# Reading an Interface Swap by Swap: A Nanobody on an Arm DNA-Binding Domain

Target, an Arm DNA-binding domain-containing protein from Gammaproteobacteria: MMLLTELGIRRAKPKSSVYSLKDGKELSLRIEPRGGKLWHFRFYWQGKQQRISLGNYPDVGLLQARQRRDDARTLIANGIN

Starting binder, a nanobody: QVQLQESGGGLVQAGGSLRLSCAASGRTDGILAMGWFRQAPGTEREFVAAIRLSDGRTYYADSVKGRFTISIDKAKNTVYLQMNSLKPEDTAVYYCAAIERRGATSLTLYWGQGTQVTVSS

Backbone model:
């Protein structure tokens, strides 16, 4: 299992196109060319991939993002078809 | 943007009742579901209850079924948690959350700041 670290996130540099770093359990950090770092959680619903925005790094740190991912999963399971 | 404001927390004796409110403001027409989570010191955040806005269907954690009721006033964009038969183990900070659809495959999660509930024996 390859999990992110705070150091690895801080060292991630923008590239010419958007890319993502994965943390497991469908949590990822999207790194935009202009430098934005955005937390996302992905899941499938009715055969289509859905994406939930969980906030921006560094305002939302790694531990907070993991908590928000778990909270989102629970709310989806119990509040959305 | 959606902003969530909780209220109604406080100190209550075991067996008592409290009603929490969570008012949603801003861009609220895309909200699909709202719910409550709680966290006691030294524990993981725990799901409490949720309501689906499309049909009003409700969901509860086993630990609160029969004692807590979630409801919504759509005109005020406010969700409520009626907490009855409170126990000391219900002591926690209660957080409101909402999921909003931003696009065909894009959702956003919002959180309130939390409200303290303390149940004394």
């Amino acid at each position: 299992m390859m999990l992110l670290t705070e150091l690895g996130i801080r060292r991630a540099k923008p590239k010419s196109s958007v890319y993502s770093l994965k943390d497991g359990k469908e949590l990822s950090l999207r790194i935009e060319p202009r430098g934005g770092k955005l937390w996302h959680f992905r899941f499938y619903w009715q055969g289509k991939q859905q994406r939930i925005s969980l906030g921006n790094y560094p305002d939302v740190g790694l531990l907070q993002a993991r908590q928000r991912r778990d909270d989102a999963r629970t709310l989806i399971a119990n509040g959305i078809n | 943007q959606v902003q969530l404001q909780e209220s109604g927390g406080g100190l209550v004796q075991a067996g008592g009742s409290l009603r929490l409110s969570c008012a949603a403001s801003g861009r609220t027409d895309g909200i699909l579901a709202m719910g409550w989570f709680r966290q006691a010191p030294g524990t993981e955040r725990e799901f409490v209850a949720a309501i689906r806005l499309s049909d009003g269907r409700t969901y509860y954690a086993d630990s609160v079924k029969g004692r807590f009721t979630i409801s919504i006033d759509k005109a005020k964009n406010t969700v409520y948690l009626q907490m009855n038969s409170l126990k000391p183990e219900d002591t926690a900070v209660y957080y409101c959350a909402a999921i909003e659809r931003r696009g065909a495959t894009s959702l956003t999660l919002y959180w309130g700041q939390g409200t303290q509930v303390t149940v004394s024996s």

Every structure and every effect on binding described here is computed, not measured at the bench. Residues are numbered sequentially along each chain, not by an antibody scheme.

The target site combines helical residues (Arg68, Asp71, Ala72, Thr74, Leu75, Asn78), strand residues (Phe43 and Lys48 to Leu54) and a loop at Gly79 and Ile80.

The nanobody meets the strands through CDR3. Backbone-to-backbone hydrogen bonds join its Thr105 to target Arg51, its Leu107 to Arg51 and Ser53, and its Leu109 to Ser53. Binder Ile99 sits against target Leu75, Ile76 and Ile80, and Tyr59 in CDR2 sits against Asn78 and Gly79. From the framework, Phe37, Phe47 and Trp111 contact the helical residues, while Arg45 forms a salt bridge with Asp71.

Each round changes the current lead, which at first is the starting design. Try guessing each result before reading on.

## Round 1: p.Arg52Ile/p.Leu107Ile

Binder Arg52, in CDR2, only grazes target Gly79, Ile80 and Asn81. Leu107, in CDR3, rests on Phe43 and Ile52 besides its backbone bonds. Once p.Arg52Ile/p.Leu107Ile is in the sequence, predicted affinity will be about unchanged, so the current lead stays. Ile52 now sits against Gly79, and Ile107 keeps its contacts and adds Gln50. Elsewhere, Tyr59 gains a hydrogen bond to the Asn78 backbone, but Phe37 loses Leu75 and Leu109 loses its bond to Ser53. These gains and losses may offset each other.

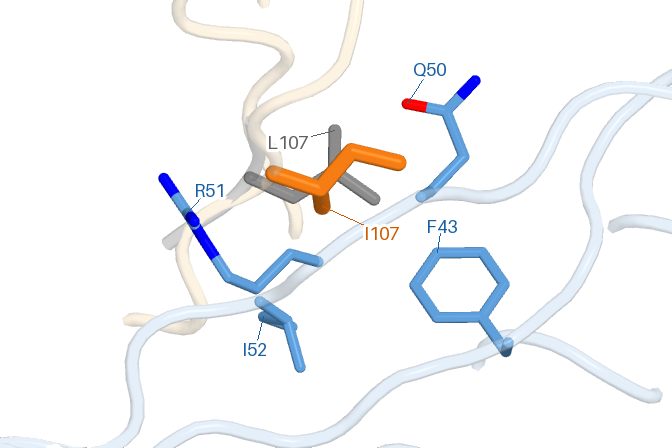
p.Leu107Ile beside target Phe43, Gln50, Arg51 and Ile52, with the old side chain gray, the new one orange and the target blue. In every panel, a dashed line is a polar contact in that particular model; some don't hold up in repeat predictions, and the text doesn't count them.

## Round 2: p.Ser106Phe/p.Leu107Ala

Both swaps are in CDR3. Ser106 lightly touches target Arg51, while Leu107 covers Phe43 and Ile52. After p.Ser106Phe/p.Leu107Ala, the binder is predicted to bind about as before, and the current lead stays. Phe106 now lies on Arg51 and Ser53. Ala107 keeps its backbone bonds but gives up Phe43 and Ile52. The large aromatic side chain may make up for the small one beside it, though the pair cannot prove that.

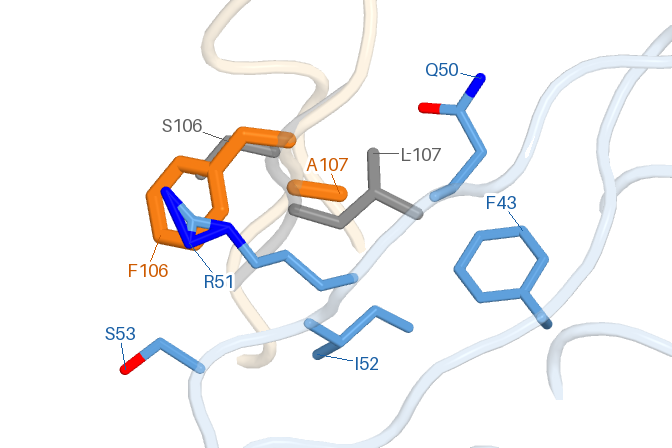
p.Ser106Phe and p.Leu107Ala near target Phe43, Gln50, Arg51, Ile52 and Ser53.

## Round 3: p.Arg101Lys/p.Arg102Leu

In CDR3, Arg101 hydrogen-bonds to target Gln50, while Arg102 has no lasting contact. Affinity for the target after p.Arg101Lys/p.Arg102Leu: about unchanged, by prediction, and the current lead stays. Neither new side chain holds a steady contact. Tyr59 also leaves Gly79, and Ile99 leaves Ile80. The contacts do not explain why these losses cost so little.

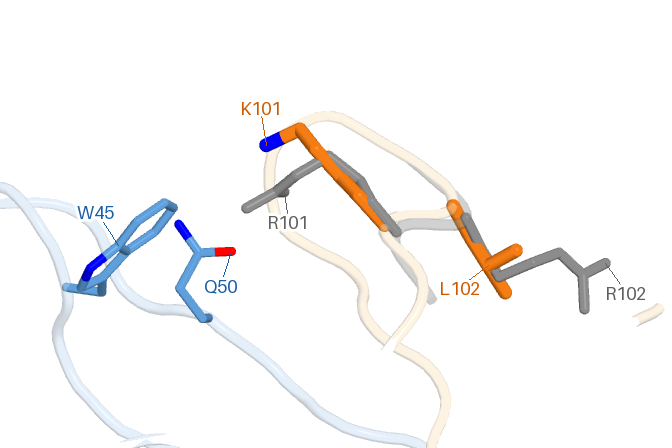
p.Arg101Lys and p.Arg102Leu, with target Trp45 and Gln50.

## Round 4: p.Ile99Val

Binder Ile99, in CDR3, sits among target Leu75, Ile76 and Ile80. Consider p.Ile99Val, which is predicted to leave binding more or less alone; the current lead stays. Val99 keeps Leu75 and Ile80 and exchanges Ile76 for Ile52, which Leu109 now reaches too. Both side chains are hydrophobic and close in size, so the greasy contact probably survives in this setting.

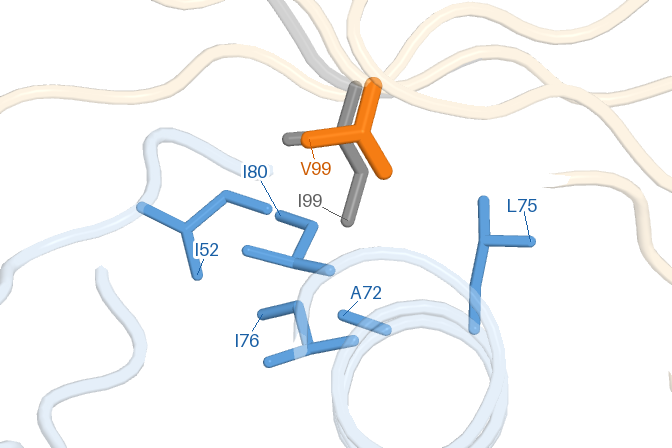
p.Ile99Val facing target Ile52, Ala72, Leu75, Ile76 and Ile80.

## Round 5: p.Arg57Ser

Arg57 is in CDR2 and makes no steady contact with the target. The p.Arg57Ser mutant should, by prediction, bind the target about as the current lead does, and it is not adopted. Ser57 makes no steady contact either. A side chain away from the interface probably has little influence, whether charged or not.

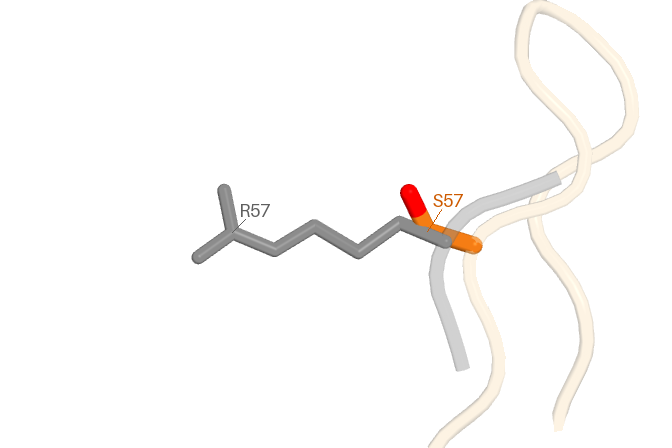
p.Arg57Ser in CDR2, with no target residue close enough to be drawn.

## Round 6: p.Thr105Val/p.Leu107Val

Both CDR3 residues bond through their backbones, Thr105 to target Arg51 and Leu107 to Arg51 and Ser53. Leu107 also covers Phe43 and Ile52. For the p.Thr105Val/p.Leu107Val variant, predicted binding to the target deteriorates, so the current lead stays. The model gives no trustworthy arrangement, leaving no new contacts to read. Neither the cause nor the swap responsible can be identified.

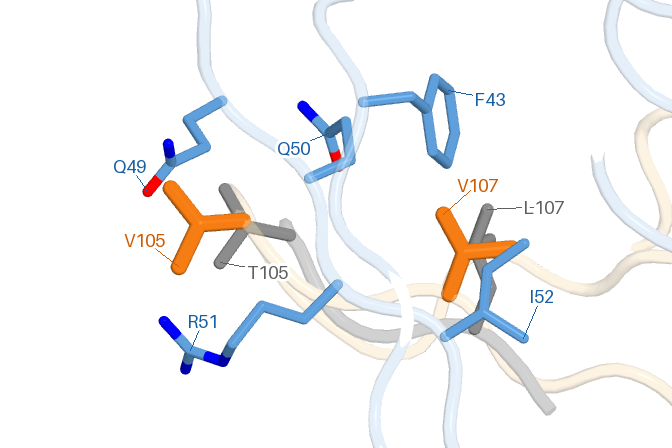
p.Thr105Val and p.Leu107Val by target Phe43, Gln49, Gln50, Arg51 and Ile52.

## Round 7: p.Arg101Ala/p.Leu109Arg

Arg101 hydrogen-bonds to target Gln50. Leu109, also in CDR3, lies on Leu54, Arg68 and Ala72, with a backbone bond to Ser53. Once p.Arg101Ala/p.Leu109Arg is in the sequence, predicted affinity will be lower, and the current lead stays. No dependable pose emerges. Arg109 would bring positive charge towards target Arg68, so repulsion may contribute, but Ala101 could share the blame.

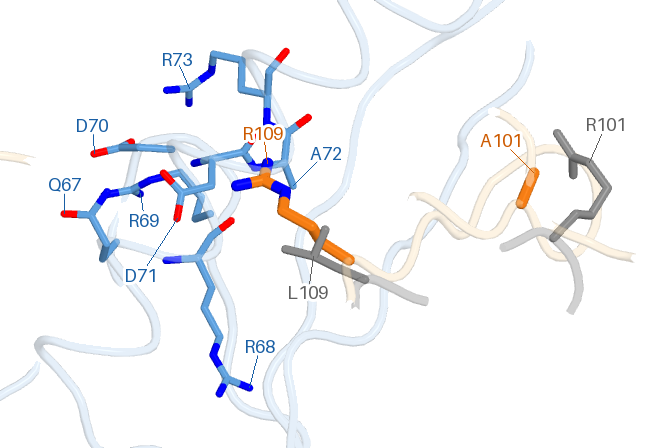
p.Arg101Ala and p.Leu109Arg laid onto the earlier design's pose, near target Arg68, Asp71 and Ala72.

## Round 8: p.Thr105Glu/p.Leu109Phe

The same lead is changed again in CDR3. Thr105 offers target Arg51 a backbone bond, and Leu109 covers Leu54, Arg68 and Ala72, with its own backbone bond to Ser53. After p.Thr105Glu/p.Leu109Phe, the binder is predicted to bind more tightly, and both swaps enter the current lead. Both backbone bonds remain, and Phe109 now rests on Asp71, Ala72 and Leu75. The contacts are mostly exchanged rather than added, so they do not settle the reason, and the pair does not show which swap matters.

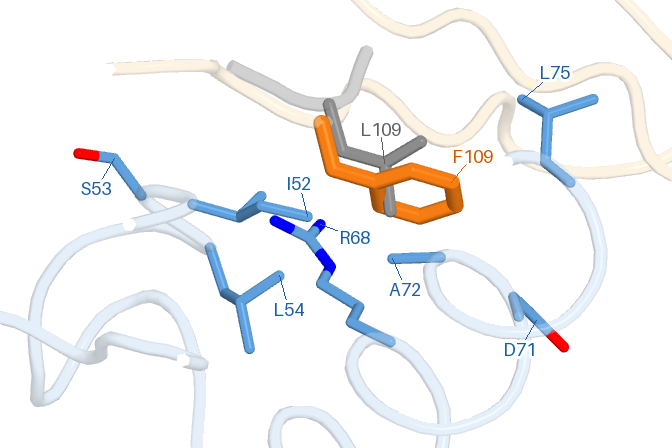
p.Leu109Phe among target Ser53, Leu54, Arg68, Asp71, Ala72 and Leu75.

## Round 9: p.Tyr59Leu/p.Leu107Val

Tyr59, in CDR2, sits against target Asn78 and Gly79, and Leu107, in CDR3, against Phe43 and Ile52. Affinity for the target after p.Tyr59Leu/p.Leu107Val: strongly reduced, by prediction. The current lead stays. The model cannot place this variant reliably. Leucine lacks tyrosine's aromatic ring and hydroxyl, which may matter, but the share due to Val107 is unknown.

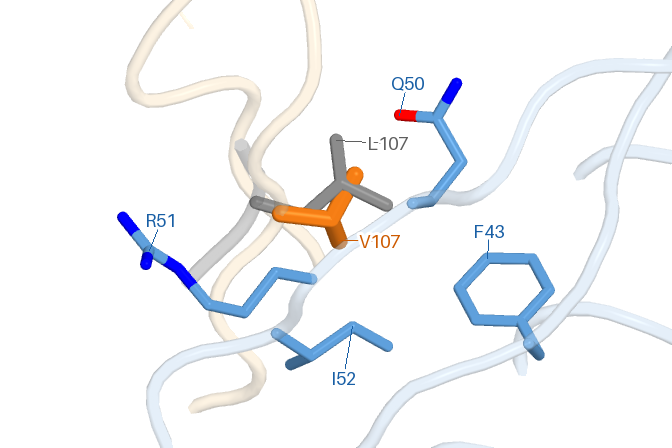
p.Leu107Val laid onto the earlier design's pose, by target Phe43, Gln50, Arg51 and Ile52.

## Round 10: p.Leu107Ile

This swap now comes alone. Leu107 still covers target Phe43 and Ile52 and bonds through its backbone to Arg51 and Ser53. Consider p.Leu107Ile, which is predicted to worsen binding greatly; the current lead stays. No reliable pose is available. Isoleucine is as greasy as leucine but branches differently, so shape may be the problem. In round 1 it cost little beside p.Arg52Ile, which suggests that the surroundings matter.

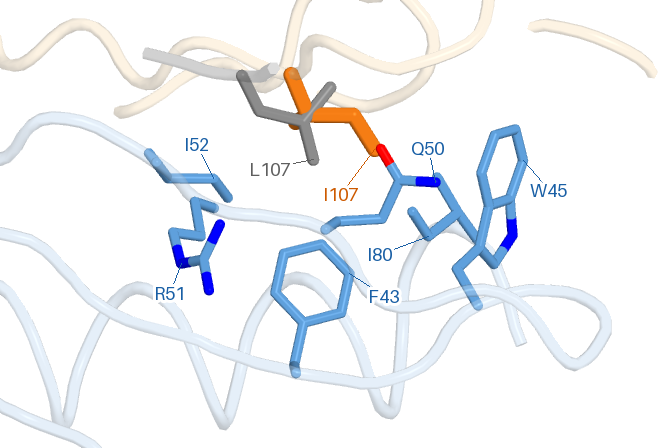
p.Leu107Ile near target Phe43, Trp45, Gln50, Arg51, Ile52 and Ile80.

## Round 11: p.Arg52Gln/p.Arg101Trp

In the current lead, Arg52 of CDR2 rests on target Gly79 and Ile80, and Arg101 of CDR3 lightly touches Trp45 and Gln50. The p.Arg52Gln/p.Arg101Trp mutant should, by prediction, bind the target far less avidly than the current lead, which stays. The modelled pose is too uncertain to interpret. The modest contacts of the old residues do not explain so large a drop, nor which swap causes it.

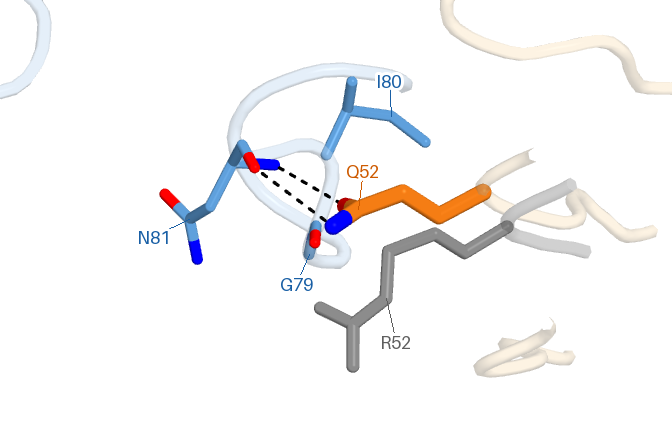
p.Arg52Gln beside target Gly79, Ile80 and Asn81.

## Round 12: p.Ala98Arg/p.Arg101Leu

Both residues are in CDR3. Ala98 brushes target Leu75, and Arg101 brushes Trp45 and Gln50. For the p.Ala98Arg/p.Arg101Leu variant, predicted binding to the target deteriorates sharply, so the current lead stays. Again there is no pose to trust. Arg98 would put a bulky charge near greasy Leu75, a plausible cause, though Leu101 is not cleared.

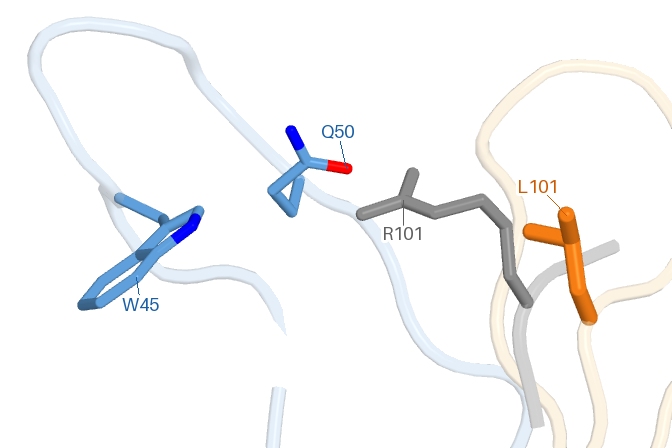
p.Arg101Leu, with target Trp45 and Gln50.

## Round 13: p.Asp55Tyr/p.Glu105Asn

Asp55, in CDR2, has no steady target contact. Glu105, in CDR3, holds target Arg51 through its backbone. Once p.Asp55Tyr/p.Glu105Asn is in the sequence, predicted affinity will be higher, and both swaps join the current lead. Tyr55 still makes no steady contact. Asn105 keeps the backbone bond and adds a hydrogen bond to Gln50, while Arg52 leaves Gly79 and Trp111 leaves Arg68. A polar amide suits polar Gln50, which may explain the gain, but a role for Tyr55 remains possible.

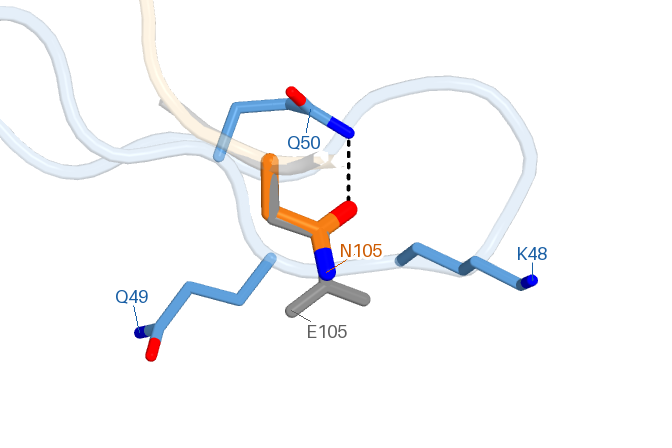
p.Glu105Asn reaching target Lys48, Gln49 and Gln50.

## Round 14: p.Arg52Ile/p.Thr108Leu

Arg52's side chain now hydrogen-bonds to the backbone of target Ile80 and Asn81. Thr108, in CDR3, slightly touches Ile52 and Ser53. After p.Arg52Ile/p.Thr108Leu, the binder is predicted to bind much more loosely, and the current lead stays. The model settles on no clear pose. Isoleucine's side chain cannot form hydrogen bonds, which may account for part of the loss; the effect of Leu108 is not separated.

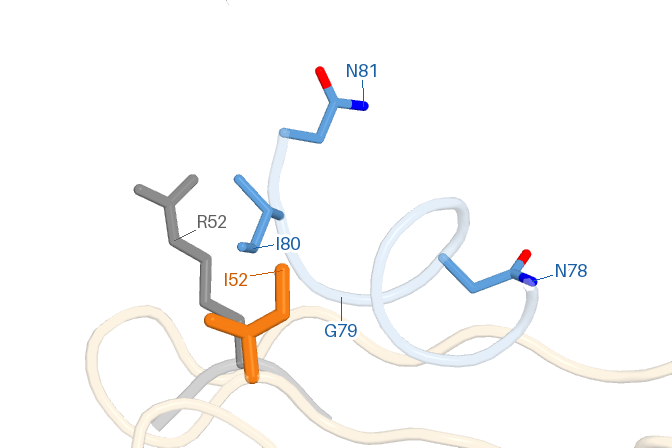
p.Arg52Ile by target Asn78, Gly79, Ile80 and Asn81.

## Round 15: p.Ile99Val

This CDR3 swap returns in a different lead, where Ile99 touches target Ile52, Leu75, Ile76 and Ile80. Affinity for the target after p.Ile99Val: reduced, by prediction. The current lead stays. Val99 keeps only Ile80. Ala33 leaves Gly79 and Phe109 leaves Arg68 and Asp71, although Trp111 gains Arg68 and a hydrogen bond to Asp71. The smaller side chain probably covers too little of the greasy patch; in round 4, it still held Leu75.

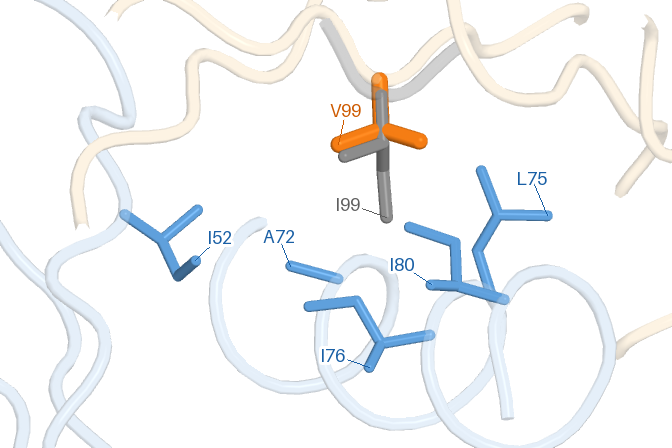
p.Ile99Val facing target Ile52, Ala72, Leu75, Ile76 and Ile80 in the newer lead.

## Round 16: p.Phe109Ala

Phe109, in CDR3, spreads over target Ile52, Leu54, Arg68, Asp71 and Ala72, with a backbone bond to Ser53. Consider p.Phe109Ala, which is predicted to improve binding and becomes part of the current lead. Ala109 keeps only the backbone bond. Ile99 leaves Ile76, while framework Trp111 gains Arg68 and a hydrogen bond to Asp71. The small alanine may leave room for Trp111 to do this work.

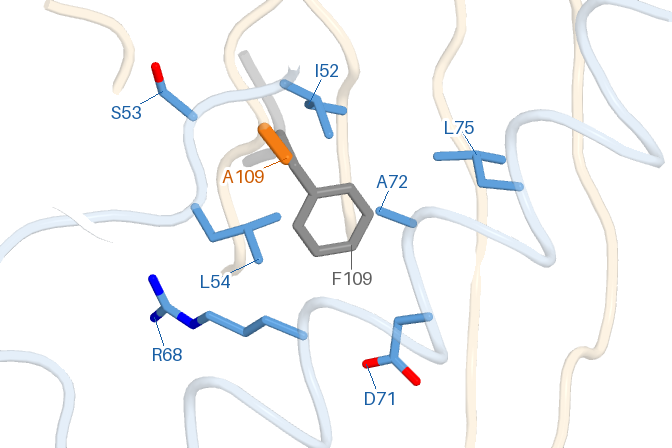
p.Phe109Ala near target Ser53, Leu54, Arg68, Asp71 and Ala72.

## Round 17: p.Ser106Asn/p.Leu107Ile

In CDR3, Ser106 barely meets target Gln50 and Arg51, and Leu107 has its usual contacts with Phe43 and Ile52. The p.Ser106Asn/p.Leu107Ile mutant should, by prediction, bind the target far less avidly than the current lead, which stays. Asn106 adds only a faint touch on Ser53, and Ile107 retains every Leu107 contact. Phe37 leaves Leu75 and Tyr59 leaves Gly79. Those losses hardly explain the size of the drop, but p.Leu107Ile was also predicted to do badly alone in round 10.

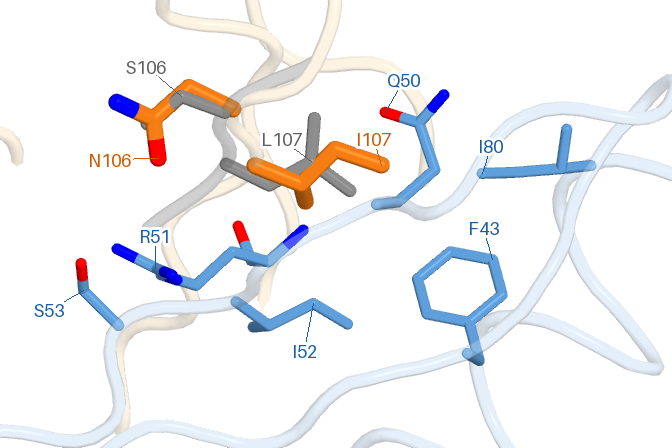
p.Ser106Asn and p.Leu107Ile by target Phe43, Gln50, Arg51, Ile52 and Ser53.

## Round 18: p.Ser106Tyr/p.Leu107Ile

The same two CDR3 residues change, with the same starting contacts. For the p.Ser106Tyr/p.Leu107Ile variant, predicted binding to the target deteriorates sharply, and the current lead stays. Tyr106 lies on target Arg51, and Ile107 again matches leucine's contacts. Arg52 gains Gly79 and Ile80, and Ile99 gains Ile76, while Phe37 loses Leu75 and Tyr59 loses Gly79. The contacts do not explain the result: several are gained, yet the prediction is poor.

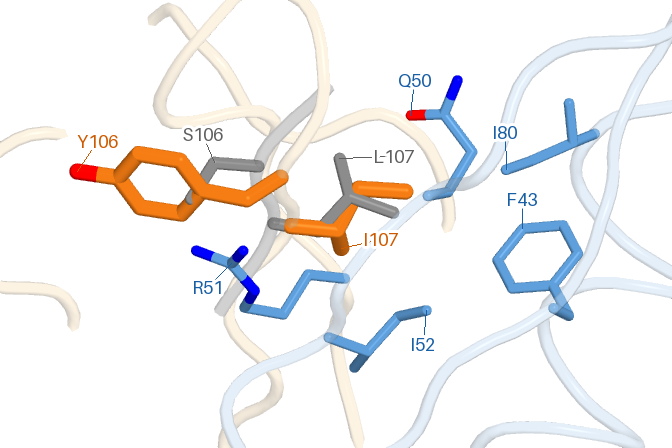
p.Ser106Tyr and p.Leu107Ile near target Phe43, Gln50, Arg51 and Ile52.

## Round 19: p.Arg52Tyr

Arg52, in CDR2, has only a weak touch on target Gly79 and Ile80 in this lead. Once p.Arg52Tyr is in the sequence, predicted affinity will be higher, and the swap is carried into the current lead. Tyr52's side chain hydrogen-bonds to the backbone of Leu75 and Gly79 and lies against Asn78, Gly79 and Ile80. Tyr59 gains a bond to the Asn78 backbone, while Phe47 leaves Asn78. Tyrosine offers both an aromatic face and a polar hydroxyl, which probably suits this mixed surface.

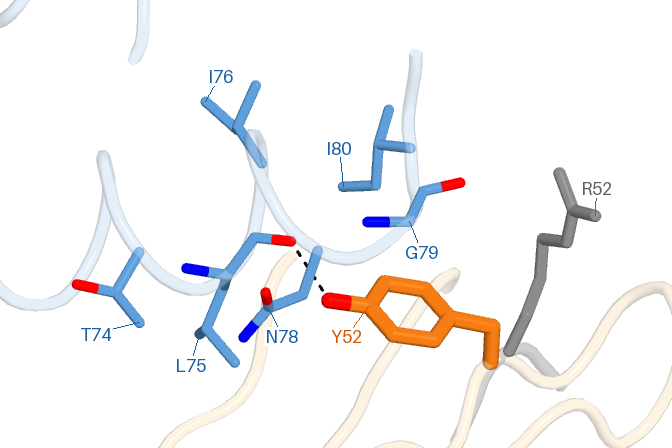
p.Arg52Tyr against target Leu75, Asn78, Gly79 and Ile80.

## The best design

The best design is the lead after round 19. It differs from the start by p.Arg52Tyr, p.Asp55Tyr, p.Thr105Asn and p.Leu109Ala, and is predicted to bind far better, with a confidently modelled interface.

Final sequence: QVQLQESGGGLVQAGGSLRLSCAASGRTDGILAMGWFRQAPGTEREFVAAIYLSYGRTYYADSVKGRFTISIDKAKNTVYLQMNSLKPEDTAVYYCAAIERRGANSLTAYWGQGTQVTVSS

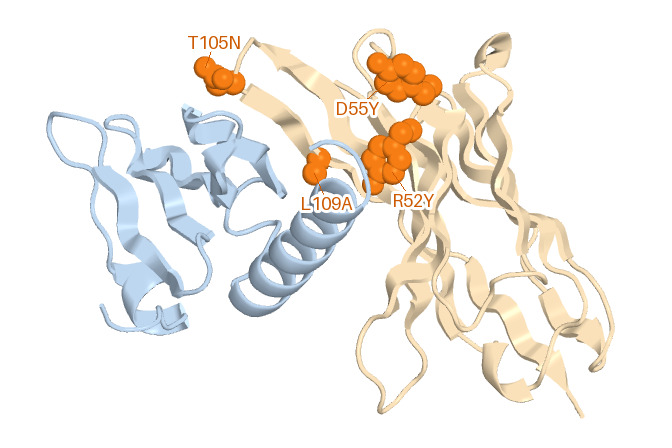
The whole modelled complex, with the target pale blue, the binder pale orange and the side chains changed from the start shown as orange spheres.

## What this target wants from a binder

The predictions favor a CDR3 that keeps its backbone bonds to target Arg51 and Ser53. At 107, leucine is the safest choice: isoleucine is predicted to do badly alone and in two later pairs, although it was tolerated in round 1, as was alanine beside Phe106. At 105, asparagine is favored for its added bond to Gln50, with some doubt because it arrived with Tyr55. At 109, alanine is favored, perhaps because Trp111 can then engage Arg68 and Asp71; arginine there is a risk, though tested only in a pair.

Near Leu75 and Ile80, the predictions favor isoleucine at 99, since valine is neutral at best. In CDR2, tyrosine at 52 is the clearest gain beside Asn78, Gly79 and Ile80, and keeping Tyr59 looks prudent. In the framework, Arg45 pairs its charge with Asp71, while Phe37 and Phe47 cover the helical residues; none of these three was varied.

Finally, a count of contacts is a weak guide: p.Phe109Ala loses many and is predicted to improve binding, while p.Ser106Tyr/p.Leu107Ile gains several and is predicted to do far worse.